Mutating a nanobody against an AraC family regulator

The starting design was a 119-residue nanobody, modelled against a largely helical surface of an AraC family transcriptional regulator from Methylobacterium. Every structure and binding outcome here was computed, and none was measured. Numbering runs sequentially along each chain rather than following an antibody scheme.

Target, possibly a single domain of the protein: MSDYIWERRLLRAGHQLSNIEHGHLPIGTVAYSCGFSSQAHFSRRFKAHHGMTPSEFRQAALEVAR

Starting nanobody: QVQLVESGGGLVQAGGSLRLSCAASGITFRIFFLGWYRQAPGKERELVAGILVVIGTLYYADSVKGRFTISRDNAKNTVYLQMNSLKPEDTAVYYCAAYLRSPSSPFYWGQGTQVTVSS

The predicted pose of the binder on its target:
Amino acid sequence: MSDYIWERRLLRAGHQLSNIEHGHLPIGTVAYSCGFSSQAHFSRRFKAHHGMTPSEFRQAALEVAR
Amino acid sequence: QVQLVESGGGLVQAGGSLRLSCAASGITFRIFFLGWYRQAPGKERELVAGILVVIGTLYYADSVKGRFTISRDNAKNTVYLQMNSLKPEDTAVYYCAAYLRSPSSPFYWGQGTQVTVSS
Repeated sequence: MSDYIWERRLLRAGHQLSNIEHGHLPIGTVAYSCGFSSQAHFSRRFKAHHGMTPSEFRQAALEVAR
Repeated sequence: QVQLVESGGGLVQAGGSLRLSCAASGITFRIFFLGWYRQAPGKERELVAGILVVIGTLYYADSVKGRFTISRDNAKNTVYLQMNSLKPEDTAVYYCAAYLRSPSSPFYWGQGTQVTVSS
């Protein structure tokens, strides 16, 4: 699999998780909307790329926006 | 020790401009967010502008959109707030803040710099 495709999907996921209007969406929903077929795979790739789990990333984005 | 040092505050006439700077040092974890908050007397602190460093997203409060610009000098670990078309309601103490990718104490704050806009 091209690392370029995964990097763009993970960037899109980061943008969705940081959008406070999307804070109600389950992590799995974000994963599937960004082209991942598995939440476990998504979380692993997301943490490897962004240095935080999807849940940690979302929580941090909400805290800085307050 | 993480330190954030603000500069550039002062007294300015309505319609004028100021540029705030925030120099960060002692960073031991990756930065998630850098930004500016402000607090006027008797009011709650509010986010003014910020950068989600990990993905490059910029935030602006509605009250400052089109007038304020946040930017970052990657080489110097410095964040700037260019404030144009200042209004008396922009009068506040402005705080630089950093949110680090750290599990125990993620927020770090500067001492604040006073911005006073006279009519």

In CDR1, the binder's F32 lay against target M52, F57, A60, A61 and V64, while F33 also touched V64. In CDR2, V54 met target F57, I55 covered target L11, G14, H15 and F57, and T57 hydrogen-bonded to target H15. In CDR3, Y99 rested on target A60 and V64, F107 on E63 and V64, and R101 on M52, with a hydrogen bond to the target's H50 backbone. Framework Y37 hydrogen-bonded to the backbone of target V64. Each round mutated the running best, initially this design.

In round one, the binder with F33→L, V54→F and Y99→W was predicted to be much weaker than the running best. The original residues had touched target F57, A60 and V64, but the variant could not be placed reliably. With one side chain shrinking and two growing, no single cause could be identified.

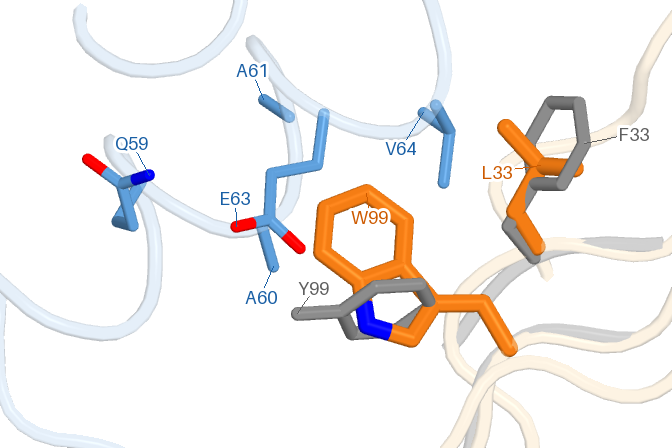
Y99→W and F33→L laid onto the earlier pose near target A60, E63 and V64, with old side chains gray, new ones orange and target residues blue. Only one of the repeated predictions is pictured each time, with dashes for its possible hydrogen bonds; a bond that most other predictions lack is treated as absent in the text.

Where F107→Y was made, in round two, predicted affinity fell sharply. The phenylalanine had leaned on target E63 and V64, and the tyrosine variant found no convincing pose. Only a hydroxyl was added, so the site may lack room or a partner for it.

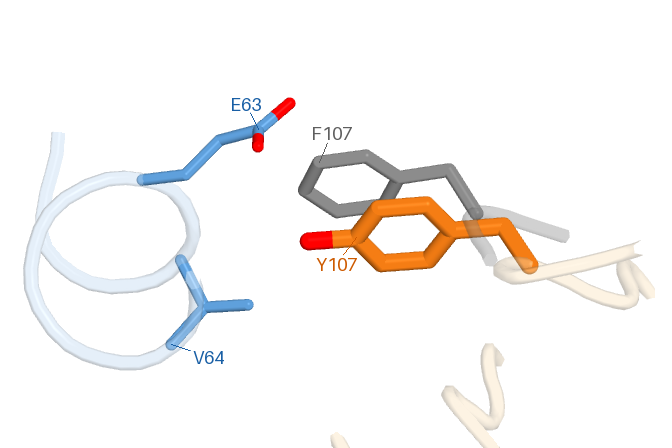
F107→Y beside target E63 and V64.

Round three combined F33→M, Y99→H and R101→I, and the computed effect on binding was strongly unfavorable. No dependable pose emerged. Two rings on target V64 had been replaced, along with the arginine bonded to the target's H50 backbone, so their effects could not be separated.

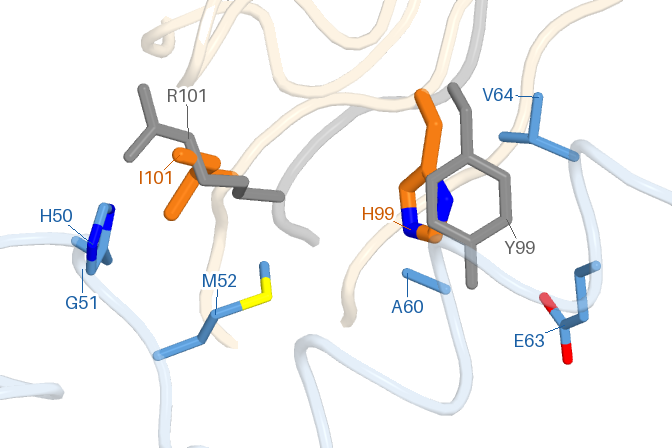
R101→I and Y99→H near target H50, M52, A60, E63 and V64.

In round four, L52→V, L58→T and F107→H together heavily disfavored binding in the model, leaving the pose uncertain. Binder L52 had only grazed target S18, and L58 had made no lasting contact. A more polar ring at 107, beside target V64, was a plausible but unproven cause.

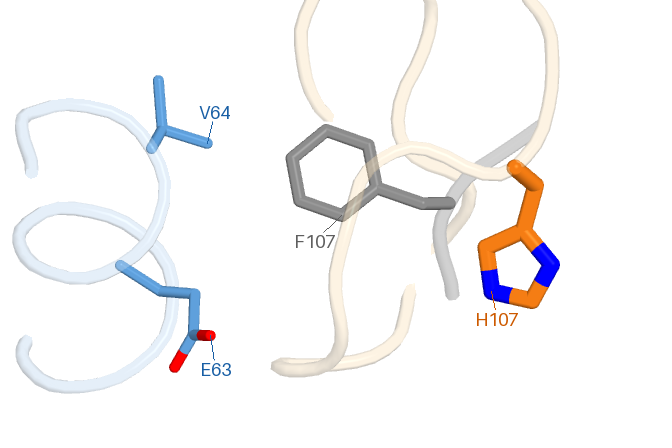
F107→H beside target E63 and V64.

Against the running best, round five's Y99→F was predicted to give a poorer binder. Both rings packed against target A60 and V64, so the contacts did not explain the loss. The hydroxyl may have been useful near the target's acidic E63.

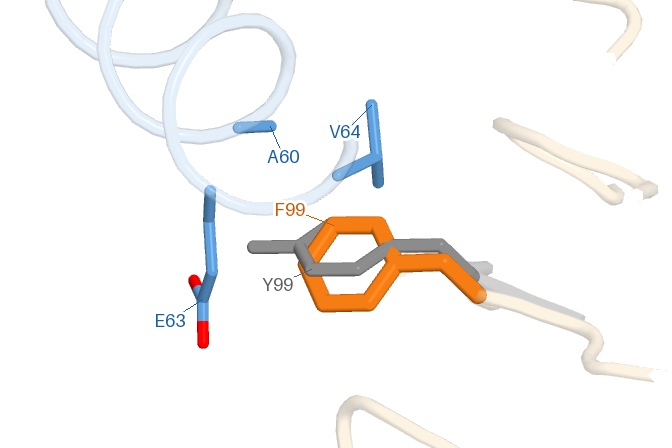
Y99→F near target A60, E63 and V64.

The binder with L52→I, in round six, was predicted to be stronger and became the running best. Leucine had brushed only target S18, whereas isoleucine also made light contact with F57 and A61. Branching closer to the backbone perhaps turned the same nonpolar bulk toward those hydrophobic residues.

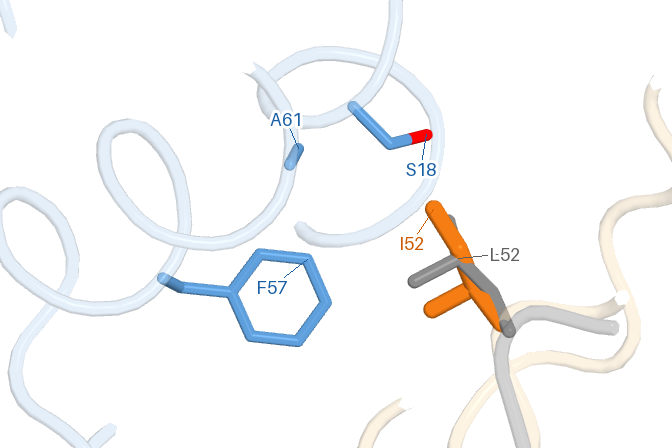
L52→I near target S18, F57 and A61.

When round seven introduced I55→V, modelled affinity climbed, and the mutation was kept. Valine retained the contacts with target L11, G14, H15 and F57, and its backbone gained a hydrogen bond to H15. Binder I52 now packed against target S18 and A61, and binder T57 hydrogen-bonded to S18, although F107 lost touch with target E63. The shorter side chain probably let CDR2 settle closer.

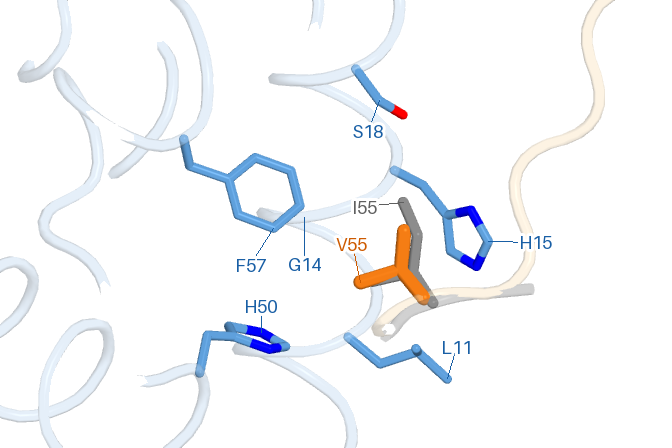
I55→V among target L11, G14, H15, S18 and F57.

For R101→T in round eight, the predicted effect was about neutral, and arginine stayed. Threonine still touched target M52 but lost the hydrogen bond to the H50 backbone, while binder I52 lost its packing on target S18 and A61. Binder R30 may have compensated by meeting target H50 and hydrogen-bonding to the H49 backbone.

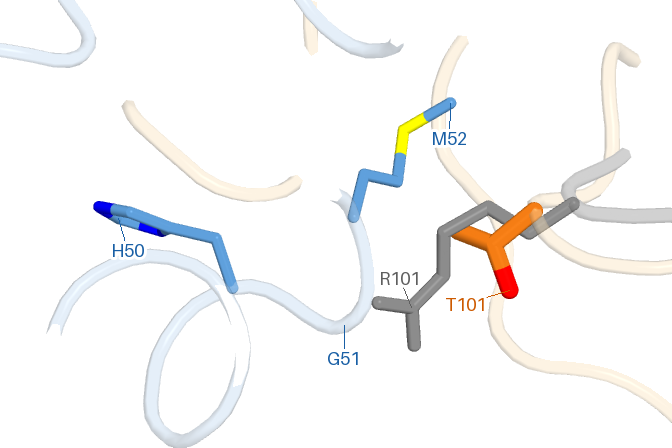
R101→T beside target H50, G51 and M52.

In round nine, F33→W strongly disfavored predicted binding. Phenylalanine had rested on target V64, but the tryptophan variant had no trustworthy pose. Its larger double ring may not have fitted among the binder residues surrounding that valine.

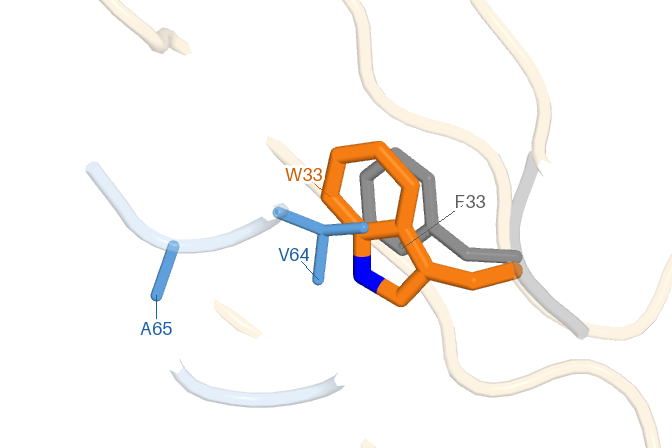
F33→W laid onto the earlier pose beside target V64 and A65.

Round ten's Y99→N was expected to leave a far poorer binder than the running best. By this stage, the tyrosine packed against target A60, E63 and V64 and hydrogen-bonded to E63. Asparagine kept only V64, and binder I52 came away from target S18. Although asparagine can donate hydrogen bonds, it was apparently too short to reach the glutamate.

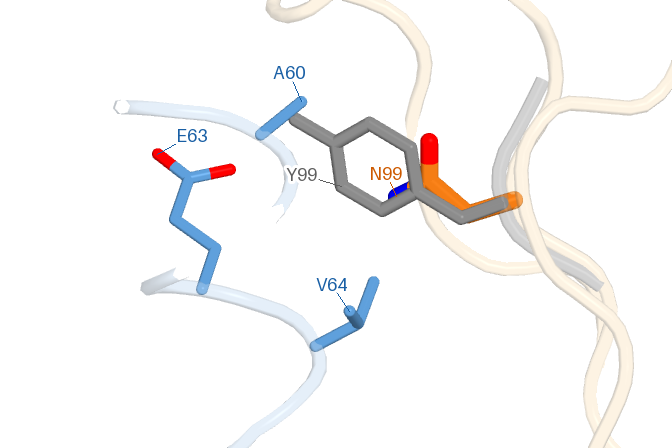
Y99→N near target A60, E63 and V64.

In round eleven, the binder with F32→L came out much weaker in the prediction, with no reliable pose. The phenylalanine had spanned target M52, F57, A60 and A61. Leucine is also hydrophobic, but it probably could not fill that patch as a broad, flat ring did.

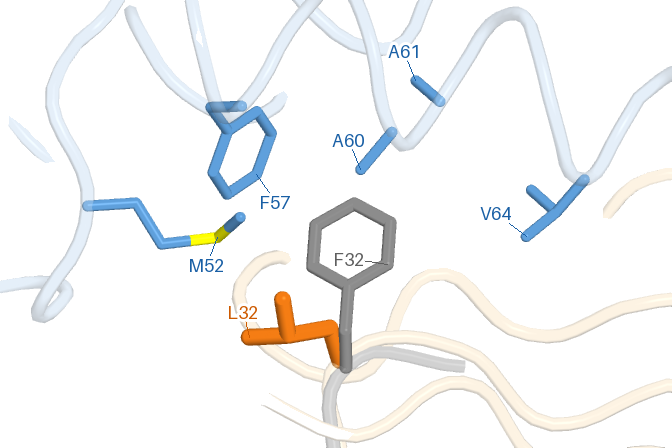
F32→L laid onto the earlier pose near target M52, F57, A60 and A61.

Where round twelve made Y99→S, predicted affinity dropped. Serine lost the tyrosine's contacts with target A60 and E63 and hardly reached V64. Binder L47, I52 and R101 lost packing on target A65, S18 and M52 respectively, while binder P103 picked up target E56. Reach again seemed lacking, though the contacts did not settle why serine cost less than asparagine.

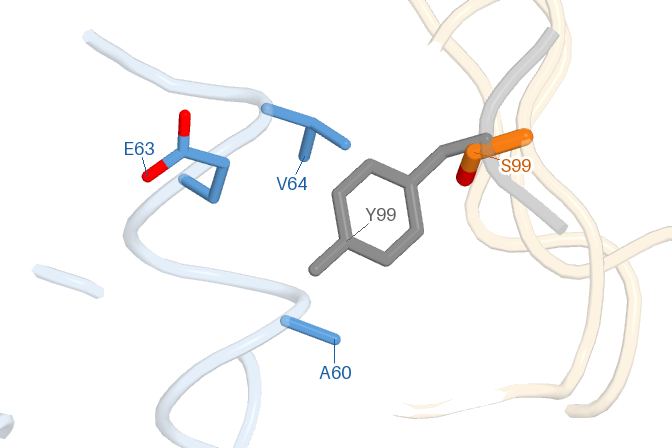
Y99→S near target A60, E63 and V64.

The computed effect of V55→T, in round thirteen, was strongly unfavorable. Threonine kept target G14 and H15, including the backbone hydrogen bond, but lost L11 and F57. Binder T57 also lost its bond to target S18. Threonine resembles valine in shape, with a hydroxyl replacing a methyl, so polarity was the likely problem at this nonpolar spot.

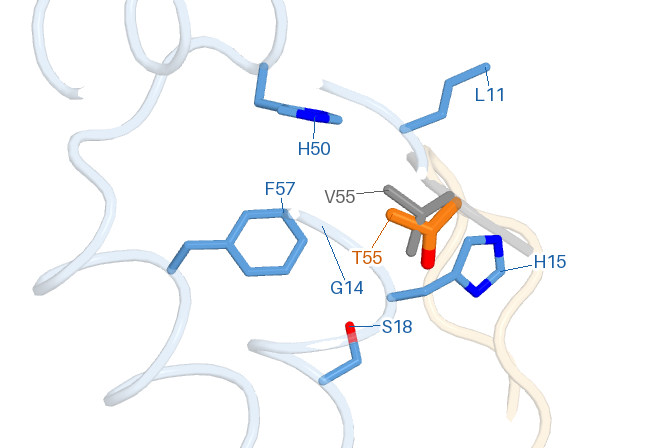
V55→T among target L11, G14, H15, S18 and F57.

In round fourteen, Y99→R, S102→T and S105→K together favored binding in the model, and all three were carried forward. Arginine kept the packing on target A60 and V64 and replaced tyrosine's hydrogen bond to E63 with a salt bridge. Binder F107 regained target E63. Positions 102 and 105 made no stable target contact before or after. Arginine's long stem and charged tip suited the site, but no variant isolated its share of the gain.

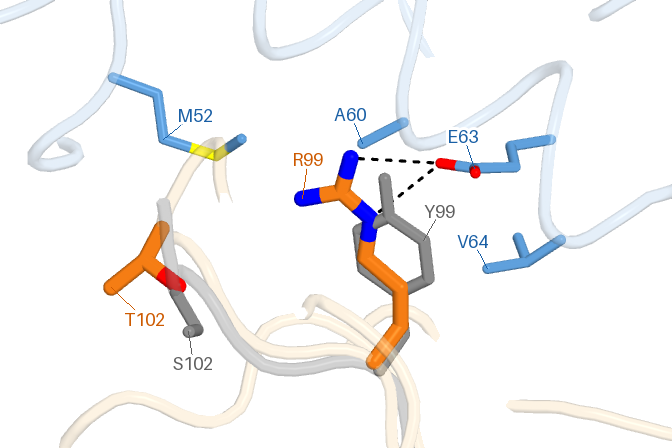
Y99→R and S102→T near target M52, A60, E63 and V64.

Against the running best, R99→D in round fifteen was predicted to make a far poorer binder. Aspartate touched only target V64, losing A60 and the salt bridge. Binder I52, Y59 and F107 also lost packing on target S18, V64 and E63 respectively. Aspartate was short, and its negative charge probably repelled E63.

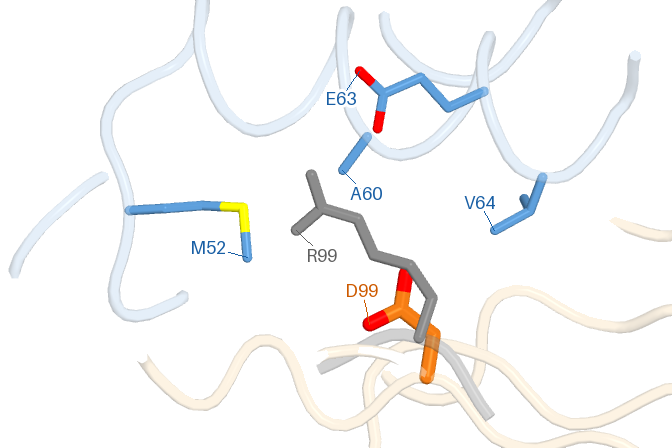
R99→D near target M52, A60, E63 and V64.

The binder with V54→S, in round sixteen, was predicted to be comparable to the running best, which kept its valine. Packing on target F57 gave way to glancing contacts with L11, H50 and F57, and binder I52 lost its packing on target S18. The valine's contact therefore seemed to contribute little.

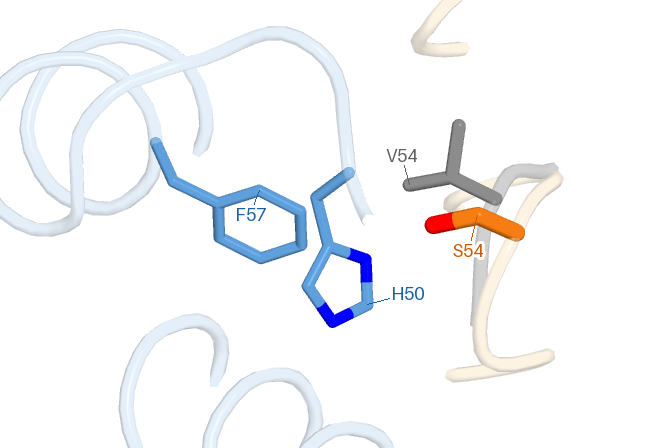
V54→S beside target H50 and F57.

Where F29→S was made, in round seventeen, predicted affinity was essentially preserved, and the mutation was not adopted. Neither side chain contacted the target consistently, which probably explains why losing a whole ring mattered so little.

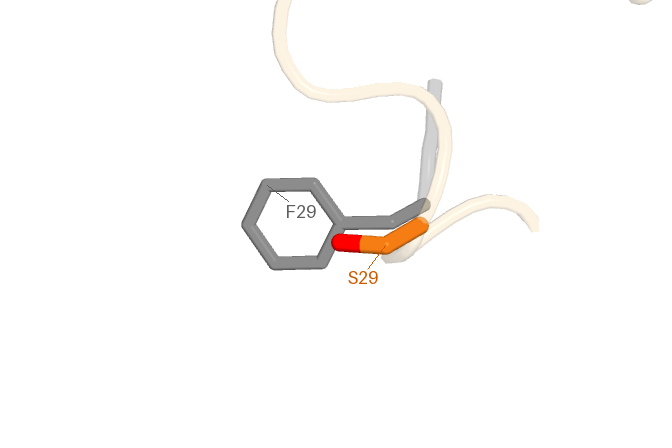
F29→S, with no target residue close enough to be drawn.

The best design overall came from round fourteen and carried L52→I, I55→V, Y99→R, S102→T and S105→K. It had a confidently modelled interface and was predicted to bind far better than the start.

Final nanobody: QVQLVESGGGLVQAGGSLRLSCAASGITFRIFFLGWYRQAPGKERELVAGIIVVVGTLYYADSVKGRFTISRDNAKNTVYLQMNSLKPEDTAVYYCAARLRTPSKPFYWGQGTQVTVSS

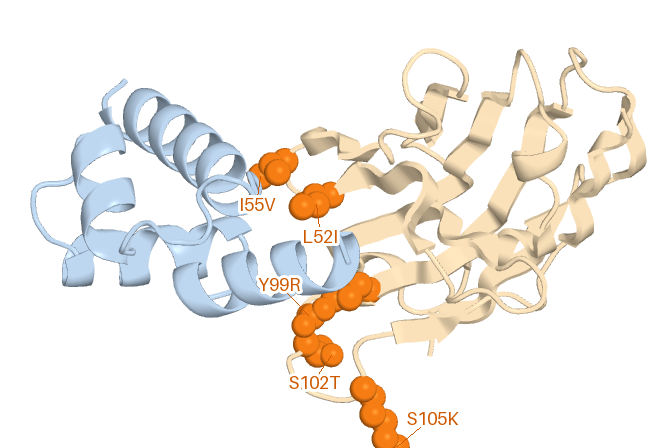
The whole final complex, with the target pale blue, the binder pale orange and side chains that differ from the start as orange spheres.

For this target, the predictions favored closely fitted nonpolar contacts with a few well-placed polar ones. Binder position 32 did best with phenylalanine over target M52, F57, A60 and A61, as did 33 and 107 against target V64. In CDR2, the models preferred isoleucine at 52 and a small hydrophobic valine at 55, against target L11, G14, H15 and F57. At 99 they favored a long side chain that could cover target A60 and V64 and offer E63 a hydrogen bond or positive charge. The final interface also held hydrogen bonds from binder T57 to target H15 and S18, and from binder Y37 and Y59 to the target backbone, though those residues were never varied. Binder positions 29, 54 and 101 each tolerated a small polar replacement. The predictions argued against leucine at 32, tryptophan at 33, tyrosine at 107, threonine at 55, and short or acidic side chains at 99.